# Designing a minibinder for a Meloidogyne RlpA-like protein

How does a protein grip a surface rich in glycine, which has no side chain to hold? This site, on an RlpA-like double-psi beta-barrel domain-containing protein from Meloidogyne, mixes loops of exposed backbone with strands bearing tyrosine, methionine and aspartate. All structures and binding effects here come from computation, not experiment.

Target: MIYTFLILLSIFGYTIEETKVVSPAFTNAQTCLKEENTNGPIYAQLNKEIQNGHFTMYGRAEKQGRGACGFDINTPDMSAAVSGSLFNNSAKWPESCLPDKRTVANDPVCMSKCVQVTYKGNTLTVPINNMCGGCAIDHVDFTDQAFLWLEPGGYTVGDAKGATIKYVRC

Starting minibinder: MYTYKELYEIFKKALKKEEKKDPNIIKKFKELKRKGEAEEYNGLLIKVAKKNNLKELVEMIEKGEITEAFLF

Computed backbone of the complex, before any changes:
């Protein structure tokens, strides 16, 4: 009897999956940063569930840039741009201890912070490495790989609604 | 130098000026983003920045330091 119930769940294509994507390259970049000991906008949102959120996808040009945090936006391929309201207005871009000595943003939202999105029973957690200037905190702009993991409809859907969003420490 | 957030605010002002001349420009950006046309999207960013004499922003876009996420 238990086997029949499990088989029906598989046959109907329902999956309940949870994954967290934090690459070694992203982790290594964080060792070159000190988290600011300030009350930034991100700290007010940590571990707070936002209901009825939504997510969109963005494409990346062949020449990939550093984005708002200064990291390679392809590191990892599954990552997020979040509301500009979560960023401090920082004038500082210190040299990192990364091998290429690239400058990176000294902003708490860029420092070992992830966004966790639950959609249709599946949960994805990815690093924050970019800014969506026009997004509210209930809106996440994912890389296309991250969007497709949650919503296989991709660009046909474009803006997936009915998500639960949570900002977390990675 | 400008923070990424300051660059967004500067560009947003330039975009408002362009919208008065081309009321469909926001729709054009949104359509290009929905289609995943990142190269064409960046081309439109450059056009707006050039028309508004934002030389530093043009250089950043050409270096790939600005993405589709920048606006929305």
């Amino acid at each position: 009897m238990i086997y029949t119930f499990l088989i029906l769940l598989s046959i109907f294509g329902y999956t309940i999956e949870e994954t967290k994507v934090v690459s070694p390259a992203f982790t290594n970049a964080q060792t070159c940063l000190k988290e600011e000991n300030t009350n930034g906008p991100i700290y007010a949102q940590l571990n707070k569930e936002i209901q009825n959120g939504h997510f969109t996808m963005y494409g990346r040009a062949e020449k990939q840039g550093r984005g708002a945090c200064g990291f390679d936006i392809n590191t990892p391929d599954m990552s997020a741009a979040v509301s500009g309201s979560l960023f401090n207005n920082s004038a500082k871009w210190p040299e990192s201890c990364l091998p290429d000595k690239r400058t990176v943003a000294n902003d708490p939202v860029c420092m070992s912070k992830c966004v966790q999105v639950t959609y249709k029973g599946n949960t994805l957690t990815v690093p924050i490495n970019n800014m969506c200037g026009g997004c509210a905190i209930d809106h996440v702009d994912f890389t296309d790989q991250a969007f497709l993991w949650l919503e296989p409809g991709g660009y046909t859907v474009g803006d997936a609604k009915g998500a639960t969003i949570k900002y977390v420490r990675c | 130098m400008y923070t990424y957030k300051e660059l967004y605010e500067i560009f947003k002002k330039a975009l408002k000026k362009e919208e008065k001349k081309d009321p469909n420009i926001i729709k054009k950006f949104k359509e290009l983003k929905r289609k995943g046309e990142a190269e064409e999207y960046n081309g439109l960013l450059i056009k707006v920045a050039k028309k508004n004499n934002l030389k530093e922003l043009v250089e950043m876009i050409e270096k790939g330091e600005i993405t589709e996420a920048f606006l929305f």

At the start, the binder's first helix rests on target M131, and its second offers K33 to target D141. Its third helix meets the target loop around A61, while its tail hydrogen-bonds to the backbone of target G133 and G134.

## Trial 1: E6H

What does E6H do in the binder's first helix?

Prediction: The edit is harmless, leaving the score about level. Glutamate only grazes target N89, whereas histidine rests against it. Binder E65 also loses its salt bridge to target R66. These changes may be minor or may cancel, and the starting design stays.

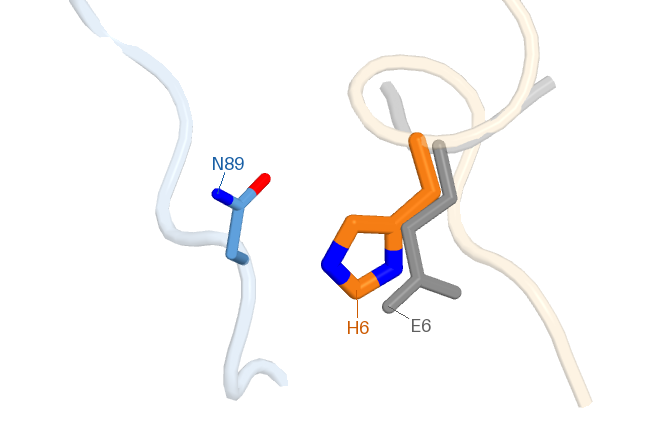
E6H near target N89, with the old side chain gray, the new one orange and target residues blue, as in all close-ups. Only one of the repeated predictions is pictured each time, with dashes for its possible hydrogen bonds; the text counts only contacts that most of the models share.

## Trial 2: A69Y

How does the binder's tail respond to A69Y?

Prediction: Binding is expected to be impaired. Both side chains lie against target Y58, but with tyrosine, binder A38 leaves target R60 and A61, and binder E65 stops packing on target R66. The bulky ring probably disturbs the surrounding fit. A69 stays.

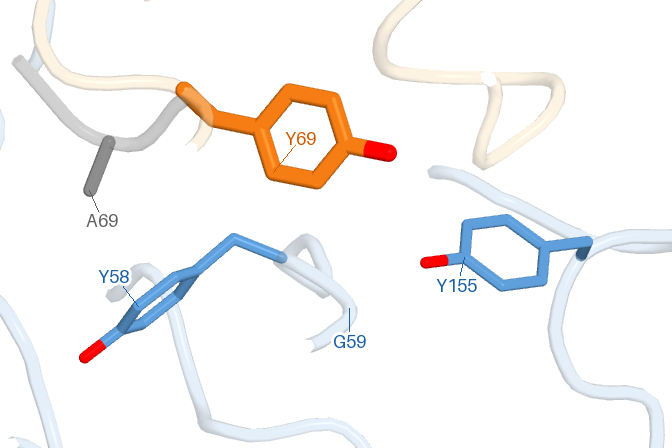
A69Y with target Y58, G59 and Y155, the old binder overlaid on the new model.

## Trial 3: L71K

What follows from L71K, near the binder's end?

Prediction: This design is inferior by the score. L71 makes a backbone hydrogen bond with target G134, while the lysine variant cannot be placed reliably. A charge may be unwelcome here, though no contacts confirm it. L71 stays.

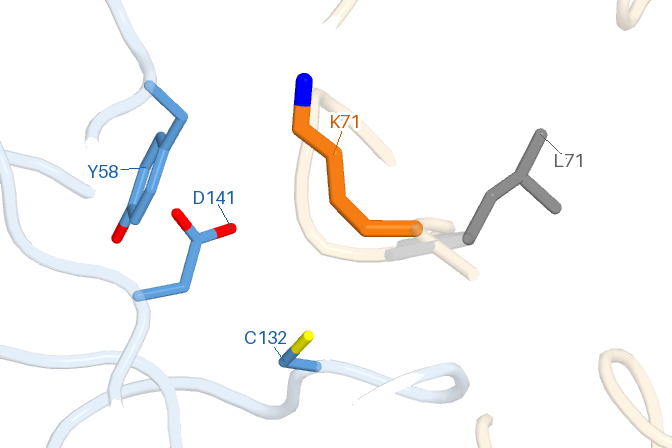
L71K with target Y58, C132 and D141.

## Trial 4: Y8S and A38M

What happens with Y8S in the first helix and A38M in the third?

Prediction: The pair is harmful, and the binder's placement becomes uncertain. Binder Y8 had covered target M131 and G133 and hydrogen-bonded to the G133 backbone, while binder A38 sat against target G59, R60 and A61. Serine may be too short or methionine too large, but the effects cannot be separated. Neither is kept.

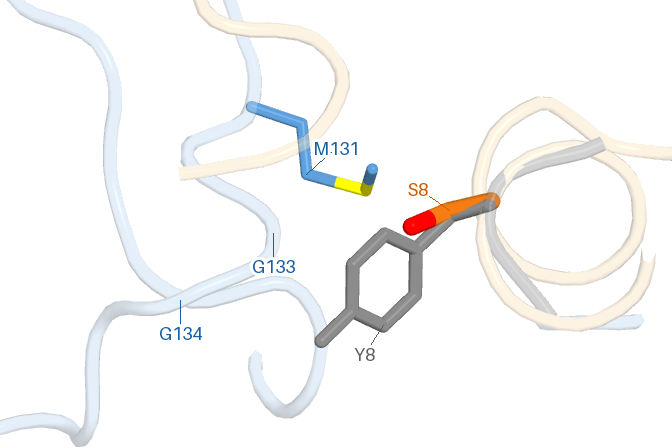
Y8S with target M131, G133 and G134.

## Trial 5: M60A

What is the effect of M60A in the fourth helix?

Prediction: Binding is essentially unaffected in the model. Neither residue touches the target consistently, which may explain the tolerance. Binder K5 gains a hydrogen bond to target N89 without evident benefit. M60 stays.

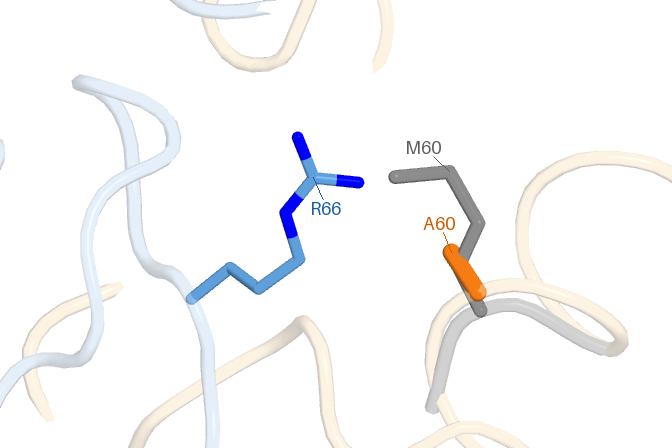
M60A with target R66.

## Trial 6: E39D

How does E39D fare in the third helix?

Prediction: The edit is helpful and gives the best design so far. Glutamate lay against target A61 and hydrogen-bonded to the backbone of target E62, yet the shorter aspartate makes no lasting contact in this model. Binder A38 also leaves target R60. The bond from binder K5 to target N89 appears, but it did so in trial 5 without helping, so the contacts leave this gain unexplained.

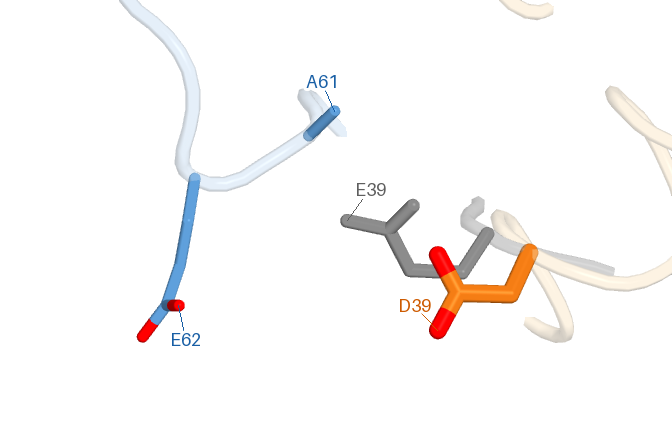
E39D with target A61 and E62.

## Trial 7: F70P

What does F70P do to the tail?

Prediction: The edit is very harmful. Binder F70 shares a backbone hydrogen bond with target G133, and the proline variant finds no dependable placement. Proline lacks an amide hydrogen and restricts the chain's shape, either of which could spoil that pairing. F70 stays.

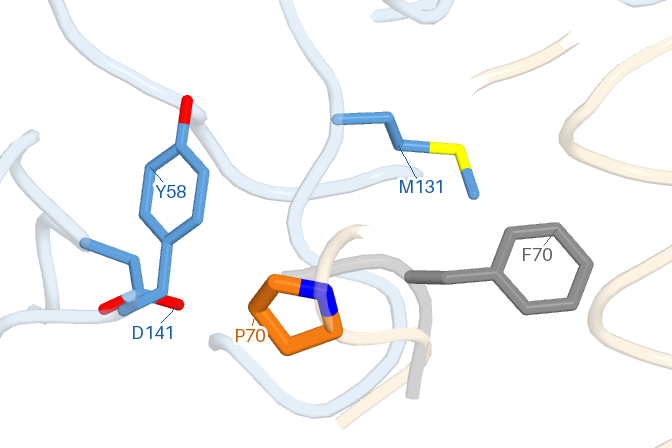
F70P with target Y58, M131 and D141.

## Trial 8: F70L

And what about F70L at the same position?

Prediction: Modelled binding is impaired. Leucine preserves the backbone bond to target G133, but binder E65 loses its packing and salt bridge with target R66. That bridge went without penalty in trial 1, so it is an incomplete explanation. The aromatic ring may seat the tail better than leucine does. F70 stays.

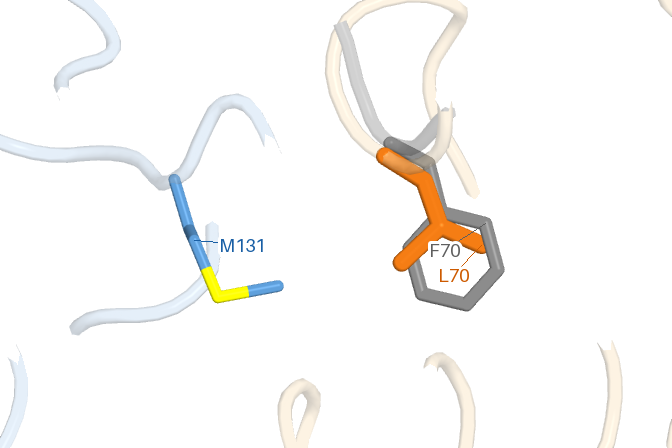
F70L with target M131.

## Trial 9: T67N

What comes of T67N, earlier in the tail?

Prediction: This design is superior by the score and becomes the best design so far. Asparagine keeps threonine's contact with target Y58 but drops its hydrogen bond to target N130. Binder Y8 gains packing on target G134 while losing its bond to G133, and binder A38 returns to target R60. Binder K5 and K33 stop packing on target M131 and Y58, respectively. Unbranched at its beta carbon, asparagine may let the tail settle differently, but no single contact explains the gain.

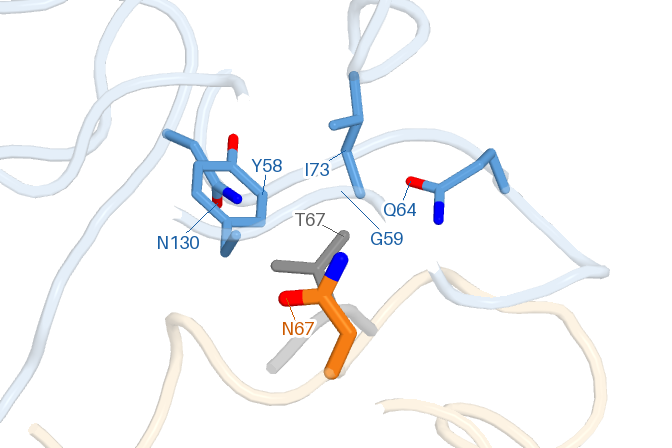
T67N with target Y58, G59, Q64, I73 and N130.

## Trial 10: Y2R and A69S

How do Y2R and A69S, at opposite ends of the binder, act together?

Prediction: They are expected to improve binding, and both are carried forward. Binder R2 just brushes target W93, where tyrosine had no regular contact. Binder S69 keeps alanine's contact with target Y58 and adds a hydrogen bond to target D141. A small hydroxyl suits a nearby carboxylate, though neither edit is tested alone.

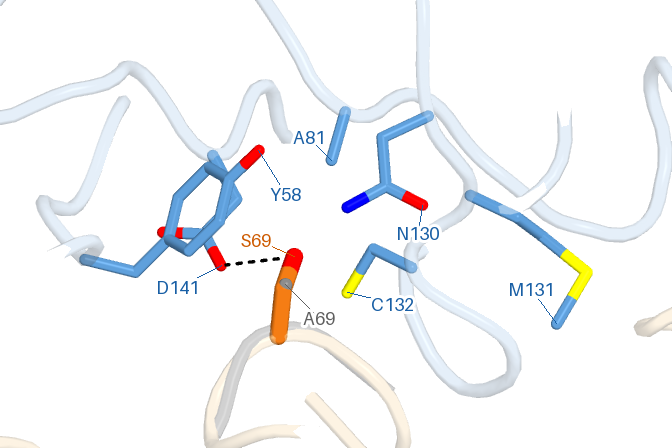
A69S with target Y58, A81, N130, M131, C132 and D141.

## Trial 11: S69T

What difference does S69T make?

Prediction: The edit is harmless but brings no clear gain. Threonine retains the contact with target Y58 and the bond to target D141, and also touches target A81. There seems to be room for a methyl group, if not for the ring of trial 2. S69 stays.

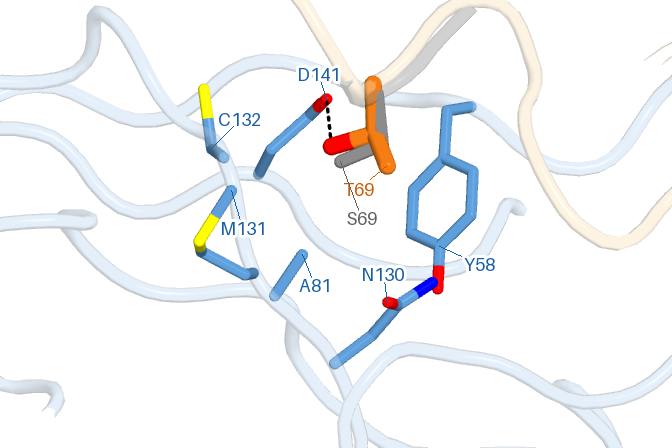
S69T with target Y58, A81, N130, M131, C132 and D141.

## Trial 12: F70E

How does the interface respond to F70E?

Prediction: Computed binding is severely impaired, with no trustworthy placement. In the best design so far, binder F70 rests on target M131 as well as bonding to the G133 backbone. A carboxylate is probably a poor partner for nonpolar methionine. With proline and leucine also inferior, both the ring and an ordinary backbone seem to matter. F70 stays.

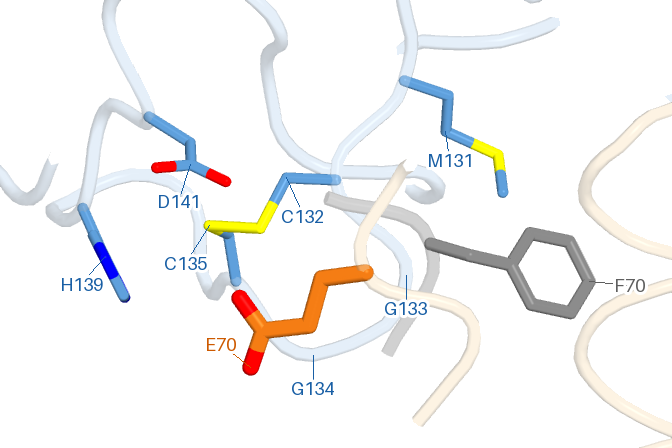
F70E with target M131, G133, G134, D141 and neighboring residues.

## Trial 13: T3S and E68D

What results from T3S near the binder's start and E68D in its tail?

Prediction: The pair is helpful, and both edits join the best design so far. Binder T3 lay on target S90 and A91; serine keeps S90 and hydrogen-bonds to the backbone of target N89. Binder D68 retains glutamate's contact with target Y58 and its bond to the G59 backbone, but not the bond to R60.

Elsewhere, binder E6 reaches target S90, binder Y4 loses a bond to the target R66 backbone, and binder S69 switches its hydrogen bond from target D141 to N130. Shorter side chains may fit these loops more closely, but the credit cannot be divided.

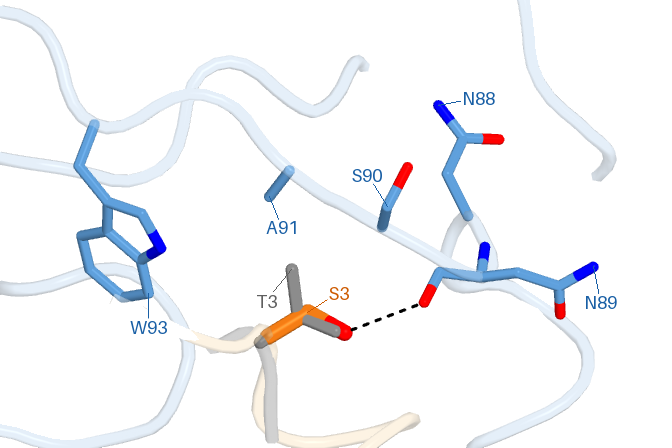
T3S with target N88, N89, S90, A91 and W93.

## Trial 14: S3T and L71F

What happens when S3T is combined with L71F?

Prediction: The result is far inferior by the score. Binder T3 regains target A91 but gives up serine's bond to the N89 backbone, and binder M1 and Y4 lose contacts with target W93. Binder F71 keeps leucine's backbone bond to target G134. Binder S69 returns from target N130 to D141, and binder E62 gains a backbone bond to target K63.

The weaker hold around W93 may matter, but either edit could be responsible. Neither is kept.

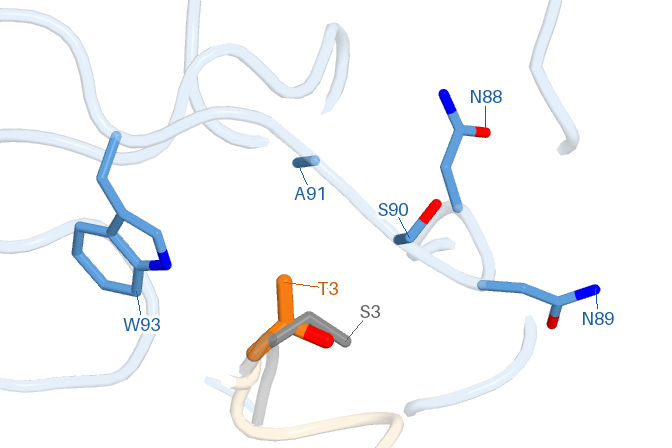
S3T with target N88, N89, S90, A91 and W93.

## Trial 15: K33E and L71Y

How do K33E in the second helix and L71Y in the tail fare?

Prediction: Together they are very harmful, and the binder shifts on the target. Binder K33 formed a salt bridge with target D141; glutamate touches target Y58 but puts a negative charge beside that aspartate. Binder Y71 keeps the backbone bond to target G134, adds one to G133 and rests on Y58.

Binder N67 gains target G65, but binder M1, S3 and Y4 lose contacts with target W93, S90 and G67, respectively. Charge repulsion is a plausible cause, although the tyrosine may contribute. Neither edit is kept.

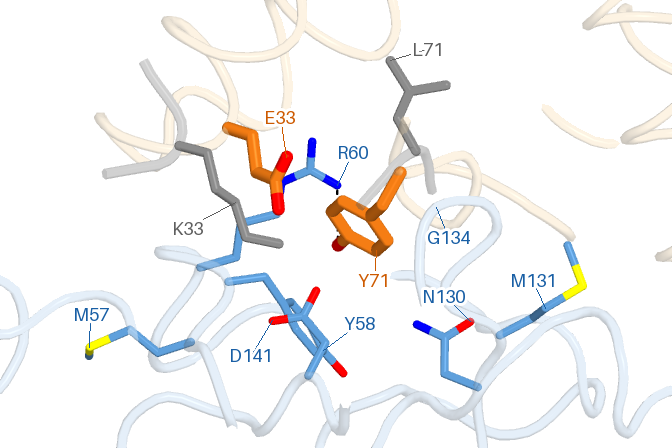
L71Y and K33E with target M57, Y58, R60, N130, M131, G134 and D141.

## What this target wants

The best design overall comes from trial 13 and carries Y2R, T3S, E39D, T67N, E68D and A69S. It is far superior to the start by the score, with a confidently predicted interface.

Final minibinder: MRSYKELYEIFKKALKKEEKKDPNIIKKFKELKRKGEADEYNGLLIKVAKKNNLKELVEMIEKGEINDSFLF

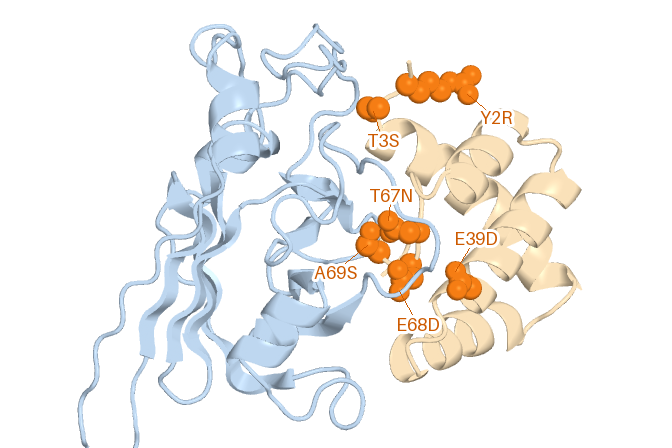
The final complex, with the target pale blue, the binder pale orange and side chains that differ from the start as orange spheres.

The predictions favor a tail that pairs its backbone with target G133 and G134, with phenylalanine at binder position 70 against target M131 and leucine at 71. Along target Y58, they favor compact polar binder residues: N67, D68, and serine or threonine at 69.

At the other end, the favored design keeps binder Y4 and Y8 over target M131, M1 on target W93, and S3 and K5 hydrogen-bonded to the target loop around N89. Binder K33 supplies a positive charge for target D141. Binder A38 and D39 sit against target A61, with D39 bonding to the target E62 backbone in the final model. Several of these preferences rest on paired edits or on contacts alone.

The predictions argue against tyrosine at binder position 69, proline, leucine or glutamate at 70, and lysine at 71. Less certainly, because they were tried only in pairs, they discourage an aromatic ring at 71, an acid at 33, and shrinking Y8 while enlarging A38.